# Shaping a minibinder for LsrA

The target is LsrA, the ATP-binding protein of a bacterial import system for the signalling molecule autoinducer 2. The binding site spans helices and loops, and mixes nonpolar side chains with charged groups and exposed backbone.

Target sequence, which may cover only one domain: MNEPGIPPALELAGVSKRFGGLTVLDRLDLRLELSGMACILGPNGCGKTTLFNLITGALKPDEGTIRVYGARVGGLPPFEISRKGVGRKFQVPGIYPELTVAENIEVPLVAGGTGNGPLALLRRGGAAASHARRDELLDLCGLAAKAEHAVATISHGERQRLEIAMLLARGSRILLLDEPTAGMTALETQAICELVIELQRKHGRAVLLIEHDMGFVRALGCPIVVMVRGKMIAHGNYDEVSRDPAVIQSYLGRAR

Starting design, a helical minibinder of 64 residues: SNTKLVLAKVIYRAQERYGDSQEVDDKAEKAFNKILKDYGIEEVETDAESLRVLDLSMDYLDSQ

Computed backbone of the complex, before any changes:
Amino acid sequence: MNEPGIPPALELAGVSKRFGGLTVLDRLDLRLELSGMACILGPNGCGKTTLFNLITGALKPDEGTIRVYGARVGGLPPFEISRKGVGRKFQVPGIYPELTVAENIEVPLVAGGTGNGPLALLRRGGAAASHARRDELLDLCGLAAKAEHAVATISHGERQRLEIAMLLARGSRILLLDEPTAGMTALETQAICELVIELQRKHGRAVLLIEHDMGFVRALGCPIVVMVRGKMIAHGNYDEVSRDPAVIQSYLGRAR
Amino acid sequence: SNTKLVLAKVIYRAQERYGDSQEVDDKAEKAFNKILKDYGIEEVETDAESLRVLDLSMDYLDSQ
């Protein structure tokens, strides 16, 4: 919990969304602290995708407010919300398979250098500054050895890490990750887990994840929000959530 | 592929400003190709050329 005078990275207050009278989110409250991490668990159809679409501006809320760093964003177009630091892979242009890993990271880097601060001037100062940042992101995301490989030739797990690198390259400070471990081996899952933890702990990123894998969620060690039918039914650490009777019932095939 | 890389950058910036759609992608590509034609550029070869083509393409696109 941040101090009262400092706004959270992300805040939803009383957010509802309906489609043709069907309520998909029902007065949802959600708070992601500055440089915080939270994981959203829930059965398919519980409203998780709608939640990310609302945060990114792909959908407008019917009720309630959405704030990013204290600024109201509900109803703004996606590019304006992205410029406030919200990054999601659906907002990042797709990976360019014929370009190298390094070239893919370079694509969003130019967009991040448009401000007037000293760091923005360095980024606008030429190719050398851009390449230095590209190389830094390659190292951070564990892709340096593959920098000159065409993206068409790298693994699914490596593509997930590349997508994260591209979000960082565009200047995203709030990362929205939708099932980042889907289709991964245990080793690849561990690598993504370590990257996400490092980004939050050492690089000040706020991270909100959607996942189904309780083992991955346990390894993250972050607060868990459990959603069922558009509502939060539990909130706590892994031990509290995994033992909550409502959660067990919902996840063991009693989701409605 | 500096030429393909610059095109990807033009498309990316256009999507950021105008939304992610085929219509926006097509307009971005048209702007890029027009700049190459107007300045007699067959291939983008240097980093300096890349930045200039990107800037000119975005200026043209923003003027439409």
């Amino acid at each position: 919990m941040n101090e009262p005078g400092i706004p959270p990275a992300l805040e939803l207050a009383g957010v509802s969304k309906r489609f043709g009278g069907l309520t998909v989110l029902d007065r949802l409250d959600l708070r992601l602290e500055l440089s915080g991490m939270a994981c959203i668990l829930g059965p398919n159809g519980c409203g998780k995708t709608t939640l990310f679409n609302l945060i990114t501006g792909a959908l407008k809320p019917d009720e309630g407010t959405i704030r990013v760093y204290g600024a109201r964003v509900g109803g703004l177009p996606p590019f304006e919300i992205s410029r406030k630091g919200v990054g999601r892979k659906f907002q990042v242009p797709g990976i360019y398979p014929e370009l190298t890993v390094a070239e893919n990271i370079e694509v969003p880097l130019v967009a991040g250098g448009t401000g007037n601060g000293p760091l923005a001037l360095l980024r606008r100062g030429g190719a050398a500054a851009s390449h230095a940042r590209r190389d830094e992101l390659l190292d951070l995301c564990g892709l340096a050895a593959k920098a000159e490989h065409a993206v068409a030739t790298i693994s699914h797990g490596e593509r997930q890490r590349l997508e994260i690198a591209m979000l960082l390259a565009r200047g995203s400070r709030i990362l929205l990750l939708d099932e980042p471990t889907a289709g991964m081996t245990a080793l690849e899952t561990q690598a993504i887990c370590e990257l996400v933890i490092e980004l939050q702990r050492k690089h000040g990123r706020a991270v909100l994840l959607i996942e189904h894998d309780m083992g991955f969620v346990r390894a993250l060690g972050c607060p868990i929000v459990v959603m069922v039918r558009g509502k939060m039914i539990a909130h706590g650490n892994y031990d509290e959530v995994s033992r909550d009777p409502a959660v067990i019932q919902s996840y063991l095939g009693r989701a409605r | 592929s500096n030429t393909k890389l610059v095109l990807a950058k033009v498309i990316y910036r256009a999507q950021e400003r105008y939304g992610d759609s085929q219509e926006v992608d097509d307009k971005a590509e048209k702007a890029f190709n027009k700049i190459l034609k107007d300045y007699g550029i067959e291939e983008v070869e240097t980093d300096a050329e890349s930045l200039r083509v990107l800037d000119l393409s975005m200026d043209y696109l923003d003027s439409q």

Nothing here is measured, as both the structures and the effects on binding are computed. Each mutant is compared with its parent, the best design up to that point.

## Helix 1 and its surroundings

Problem: What happens when Y12N and R13L are made together in the binder's first helix?

Solution: Predicted binding is about the same, so neither mutation is kept. Binder Tyr12 lies against target Pro93, Val107, Pro108 and Ala111 and hydrogen-bonds to Arg170, whereas the smaller asparagine retains only Val107. Leu13 keeps the arginine's contact with target Ala111 and adds Val110 and Pro118, while the binder's third helix gains contacts with target Pro118 and Leu119. These gains may offset the loss of the ring.

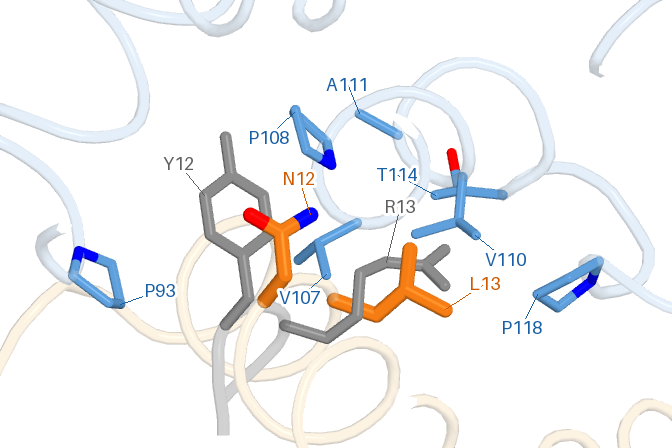
Y12N and R13L, with old side chains in gray, new ones in orange and target residues in blue, including Pro93, Val107, Ala111 and Pro118. In every panel, a dashed line is a polar contact in that particular model; only those that persist from model to model count as bonds in the text.

Problem: How does L5H, near the start of helix 1, fare?

Solution: It is predicted to weaken binding greatly, and the parent stays. Binder Leu5 rests against target Glu103, whose side chain has a nonpolar stretch below its charged tip. The more polar histidine ring may fit there poorly, but the mutant cannot be placed reliably, so its contacts are unknown.

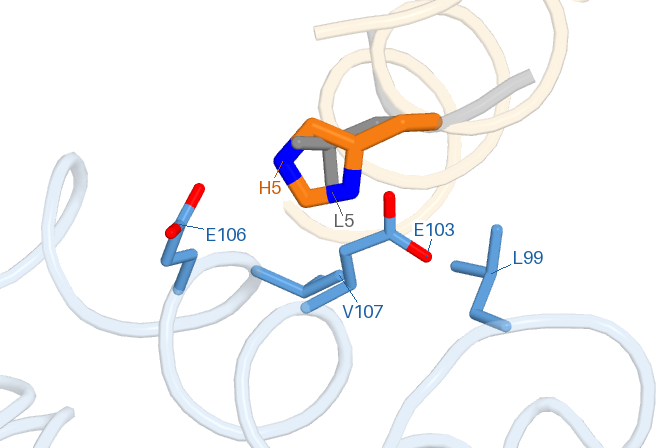
L5H laid onto the parent's pose, beside target Leu99, Glu103, Glu106 and Val107.

Problem: What about a nonpolar ring at the same position, L5F?

Solution: A large weakening is again predicted, and leucine remains. No dependable pose shows what becomes of the contact with target Glu103. Since phenylalanine is hydrophobic too, the shape of leucine probably matters as well as its oily character.

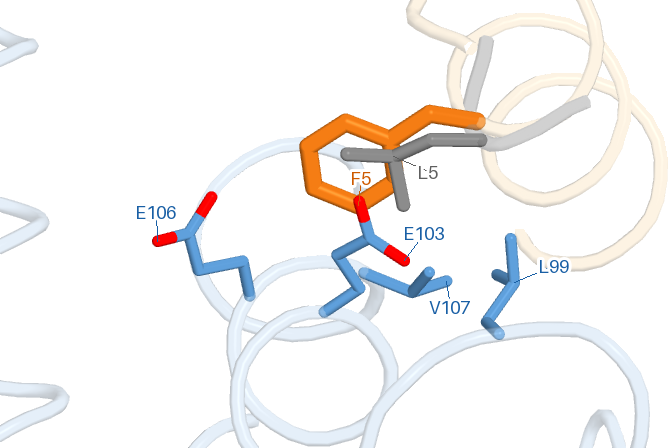
L5F with target Leu99, Glu103, Glu106 and Val107.

Problem: What comes of pairing K9G in helix 1 with L54Y in helix 3?

Solution: The pair is predicted to weaken binding and is dropped. In the parent, Lys9 lies across target Val107 and Val110, and Leu54 only grazes Val110. The mutant's placement is uncertain. Glycine removes a packing side chain and tends to destabilize helices, but the bulkier tyrosine could also be responsible.

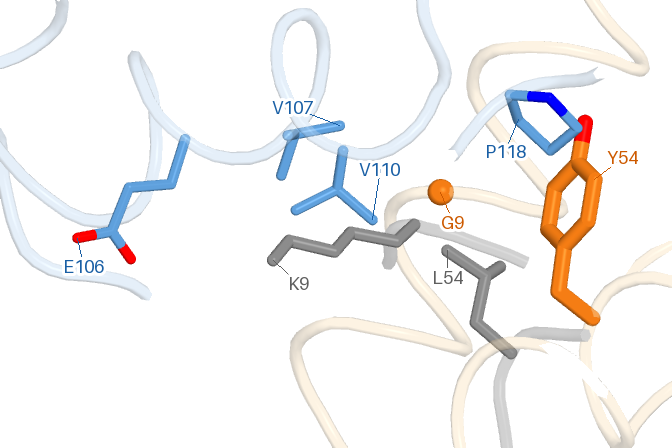
K9G and L54Y with target Glu106, Val107, Val110 and Pro118.

Problem: How does the binder respond to L5Y with A8E, one helical turn apart?

Solution: Binding is expected to weaken sharply, so the parent is retained. Its Leu5 meets target Glu103 and its Ala8 meets target Tyr96, while the mutant has no trustworthy pose. Rings at position 5 already fare badly alone, so the effect of the longer, charged side chain at position 8 cannot be separated out.

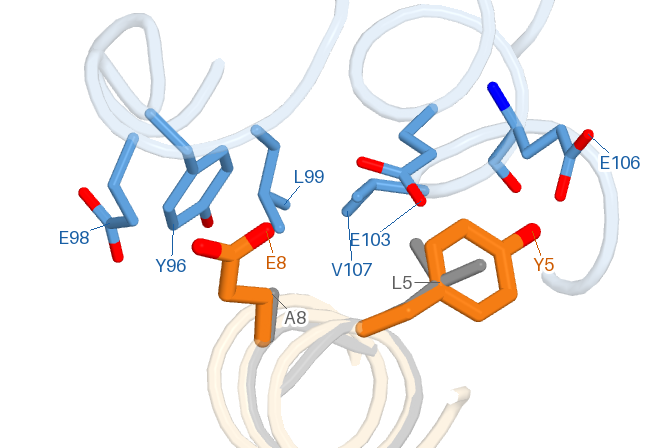
L5Y and A8E laid onto the parent's pose, near target Tyr96, Glu98, Leu99 and Glu103.

Problem: What does Q15L do, farther along helix 1?

Solution: This mutation is predicted to strengthen binding greatly, and the mutant becomes the parent. Gln15 touches target Pro93, whereas leucine settles against Phe90 and Val92, nonpolar loop residues that plausibly suit a hydrocarbon better than an amide. Binder Tyr12 and Asp20 also gain contact with target Phe90, and Asp20 forms a hydrogen bond to the backbone of target Gln91.

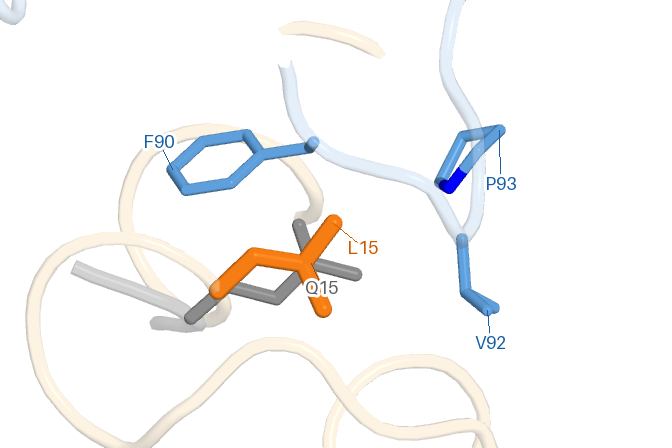
Q15L with target Phe90, Val92 and Pro93.

Problem: What is the effect of K9M, in the middle of helix 1?

Solution: Modelled binding strengthens, and K9M is carried forward. Methionine keeps the lysine's contacts with target Val107 and Val110 and adds Ala111. It offers similar reach without a charge, which likely suits this nonpolar patch. Nearby, binder Tyr12 and Glu16 now meet target Gly112, and binder Arg13 hydrogen-bonds to the backbone of target Ala111.

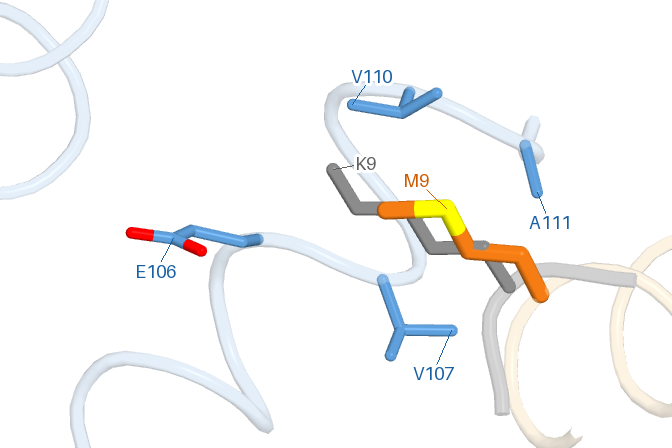
K9M with target Glu106, Val107, Val110 and Ala111.

## Helix 3 and the later turns of helix 1

Problem: How does L51V, a shorter side chain in helix 3, compare?

Solution: It leaves predicted binding essentially unchanged and is not kept. Leucine and valine both touch target Leu122, so the extra carbon appears to add little.

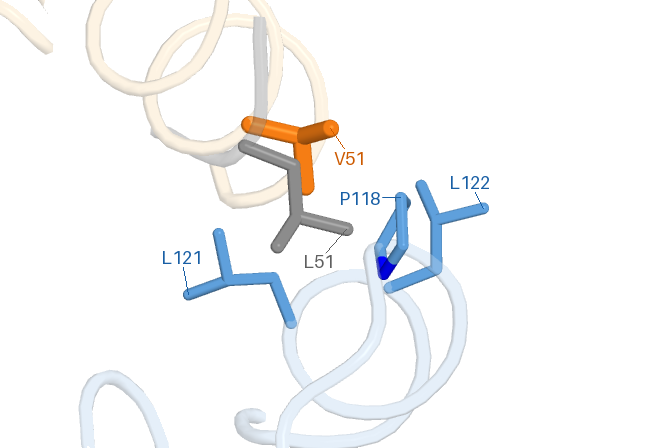
L51V with target Pro118, Leu121 and Leu122.

Problem: And the same exchange in helix 1, L15V?

Solution: Computed binding holds roughly level, and Leu15 stays. In the current parent it rests on target Phe90, a contact valine preserves, while binder Ile11 picks up target Pro93. Either branched nonpolar side chain seems able to serve here.

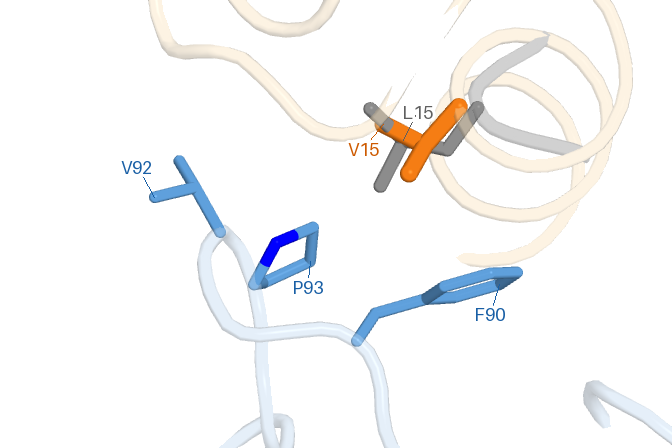
L15V with target Phe90, Val92 and Pro93.

Problem: What follows from reversing a charge in helix 1 with R13E?

Solution: The reversal is predicted to weaken binding and is set aside. Glutamate still touches target Ala111 but lacks the arginine's hydrogen bond to its backbone. Binder Tyr12 and Glu16 also lose target Gly112, and Glu16 loses its hydrogen bond to the backbone of target Gly113. A second negative charge one turn from Glu16 may unsettle the fit against this loop.

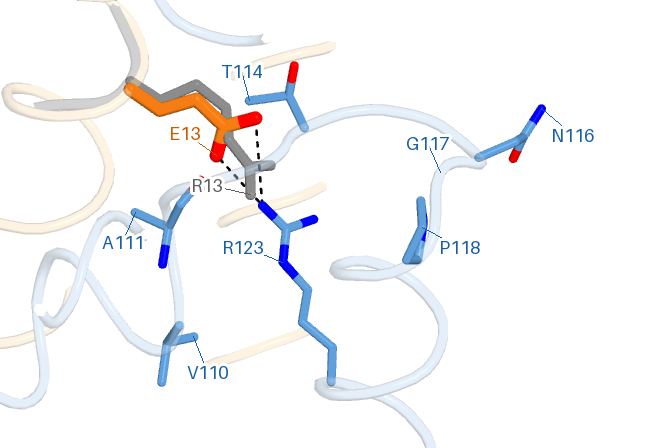
R13E with target Val110, Ala111, Thr114 and Arg123.

Problem: What if helix 3 takes on a charge through L51E?

Solution: No clear change in binding is predicted, so the parent stands. Glutamate trades the leucine's contact with target Leu122 for one with Pro118, plus hydrogen bonds to the backbone of Leu119 and Ala120. The cost of drawing a charged group out of water may cancel what those bonds provide.

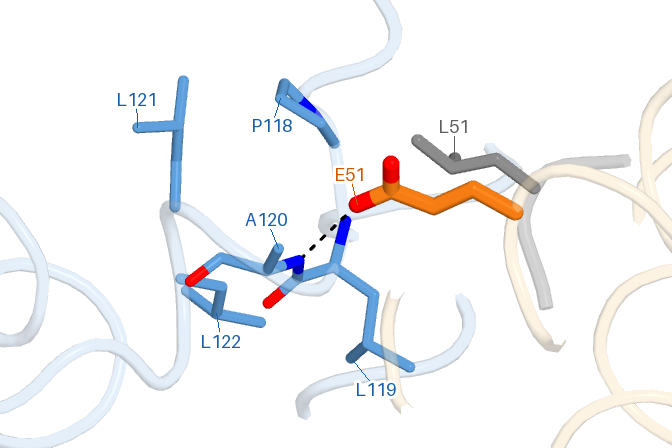
L51E with target Pro118, Leu119, Ala120 and Leu122.

Problem: How do Y12H and L15Q act together in helix 1?

Solution: They are predicted to weaken binding, and neither is adopted. His12 keeps most of the tyrosine's target partners, losing Gly112 and lying against Arg170. Gln15 stays on target Phe90 and hydrogen-bonds to the backbone of Val92. Other contacts appear too, including a salt bridge from binder Asp47 to target Arg124, so contacts alone do not explain the result. Undoing Q15L is a likely cause, though histidine may contribute.

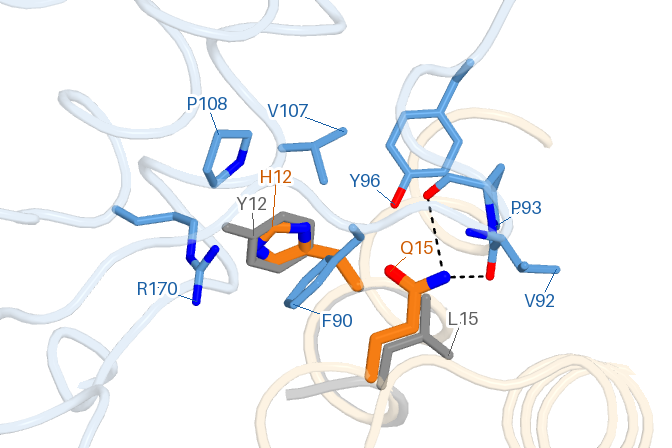
Y12H and L15Q with target Phe90, Val92, Val107, Pro108 and Arg170.

## The end of helix 1 and neighbouring helix 2

Problem: What results from two alanines, R13A in helix 1 and D25A in helix 2?

Solution: Together they are predicted to strengthen binding, giving a new parent. Ala13 gives up the hydrogen bond to the backbone of target Ala111 and only brushes Ala111 and Thr114. Ala25 makes just glancing contact with target Val92, where aspartate sits more closely. These reduced contacts do not account for the gain. Removing charges beside nonpolar surface might help, but neither mutation can be credited alone.

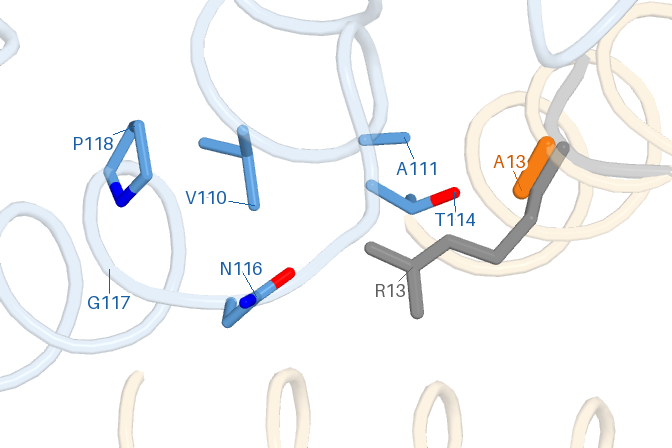
R13A with target Val110, Ala111, Thr114 and Pro118.

Problem: What do L5A and E16R, toward opposite ends of helix 1, do together?

Solution: Predicted binding weakens severely, and both are discarded. In the parent, Leu5 meets target Glu103. Binder Glu16 forms a salt bridge with target Arg170, hydrogen-bonds to Ser82 and the Gly113 backbone, and lies against Phe90 and Gly112. In the mutant the binder shifts, neither new residue holds a consistent contact, and its Tyr12 loses target Gly112. Repulsion between the new arginine and target Arg170 is plausible, as is a cost from shortening Leu5.

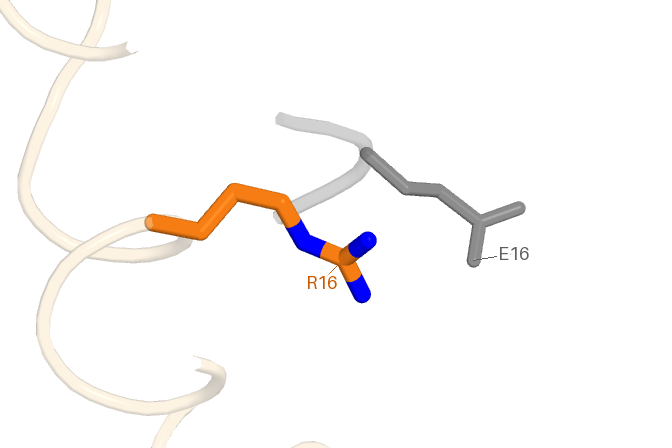
E16R, with the parent binder laid onto the mutant's pose.

Problem: How does R17F, a ring near the end of helix 1, perform?

Solution: Binding is expected to stay about the same, and the parent keeps Arg17. Phenylalanine rests against target Phe79, which arginine scarcely reaches. The contact may be too peripheral to matter much.

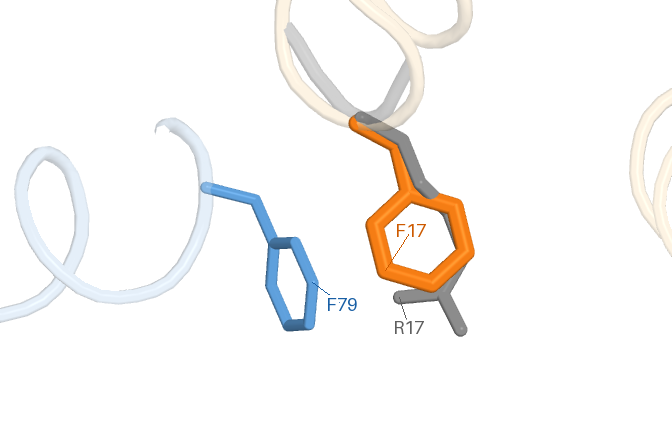
R17F with target Phe79.

## The whole interface

The best design overall carries K9M, R13A, Q15L and D25A, and is predicted to bind far more strongly than the starting design.

Its sequence: SNTKLVLAMVIYAALERYGDSQEVADKAEKAFNKILKDYGIEEVETDAESLRVLDLSMDYLDSQ

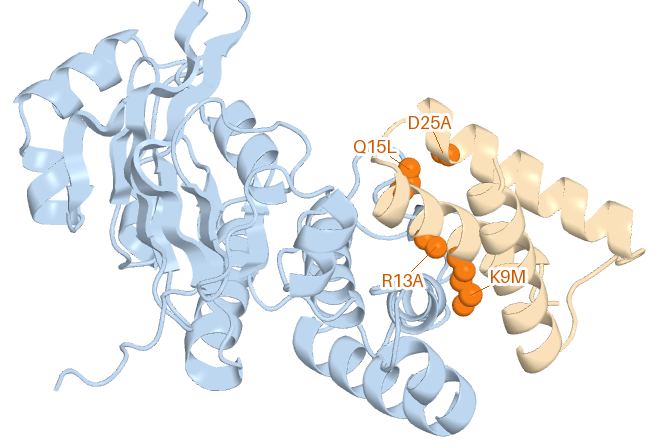
The final complex, with the target in pale blue, the binder in pale orange and the side chains changed by K9M, R13A, Q15L and D25A as orange spheres.

The predictions favor an interface carried mainly by one face of binder helix 1. Position 15 suits leucine or valine against target Phe90, and position 9 suits methionine across target Val107, Val110 and Ala111. Position 5 favors leucine beside target Glu103.

The favored design also keeps Ala8 against target Tyr96, along with Tyr12 and Glu16, which both engage target Arg170. These binder positions are changed only in pairs, so their individual needs are less certain, and one pair replaces Tyr12 at no clear predicted cost. Alanines at binder positions 13 and 25 are favored together, while positions 17 and 51 tolerate the alternatives tried.

The predictions argue against rings at binder position 5, glutamate at 13 and glutamine at 15. On the weaker evidence of paired mutations, they also discourage glycine at 9 and a positive charge at 16.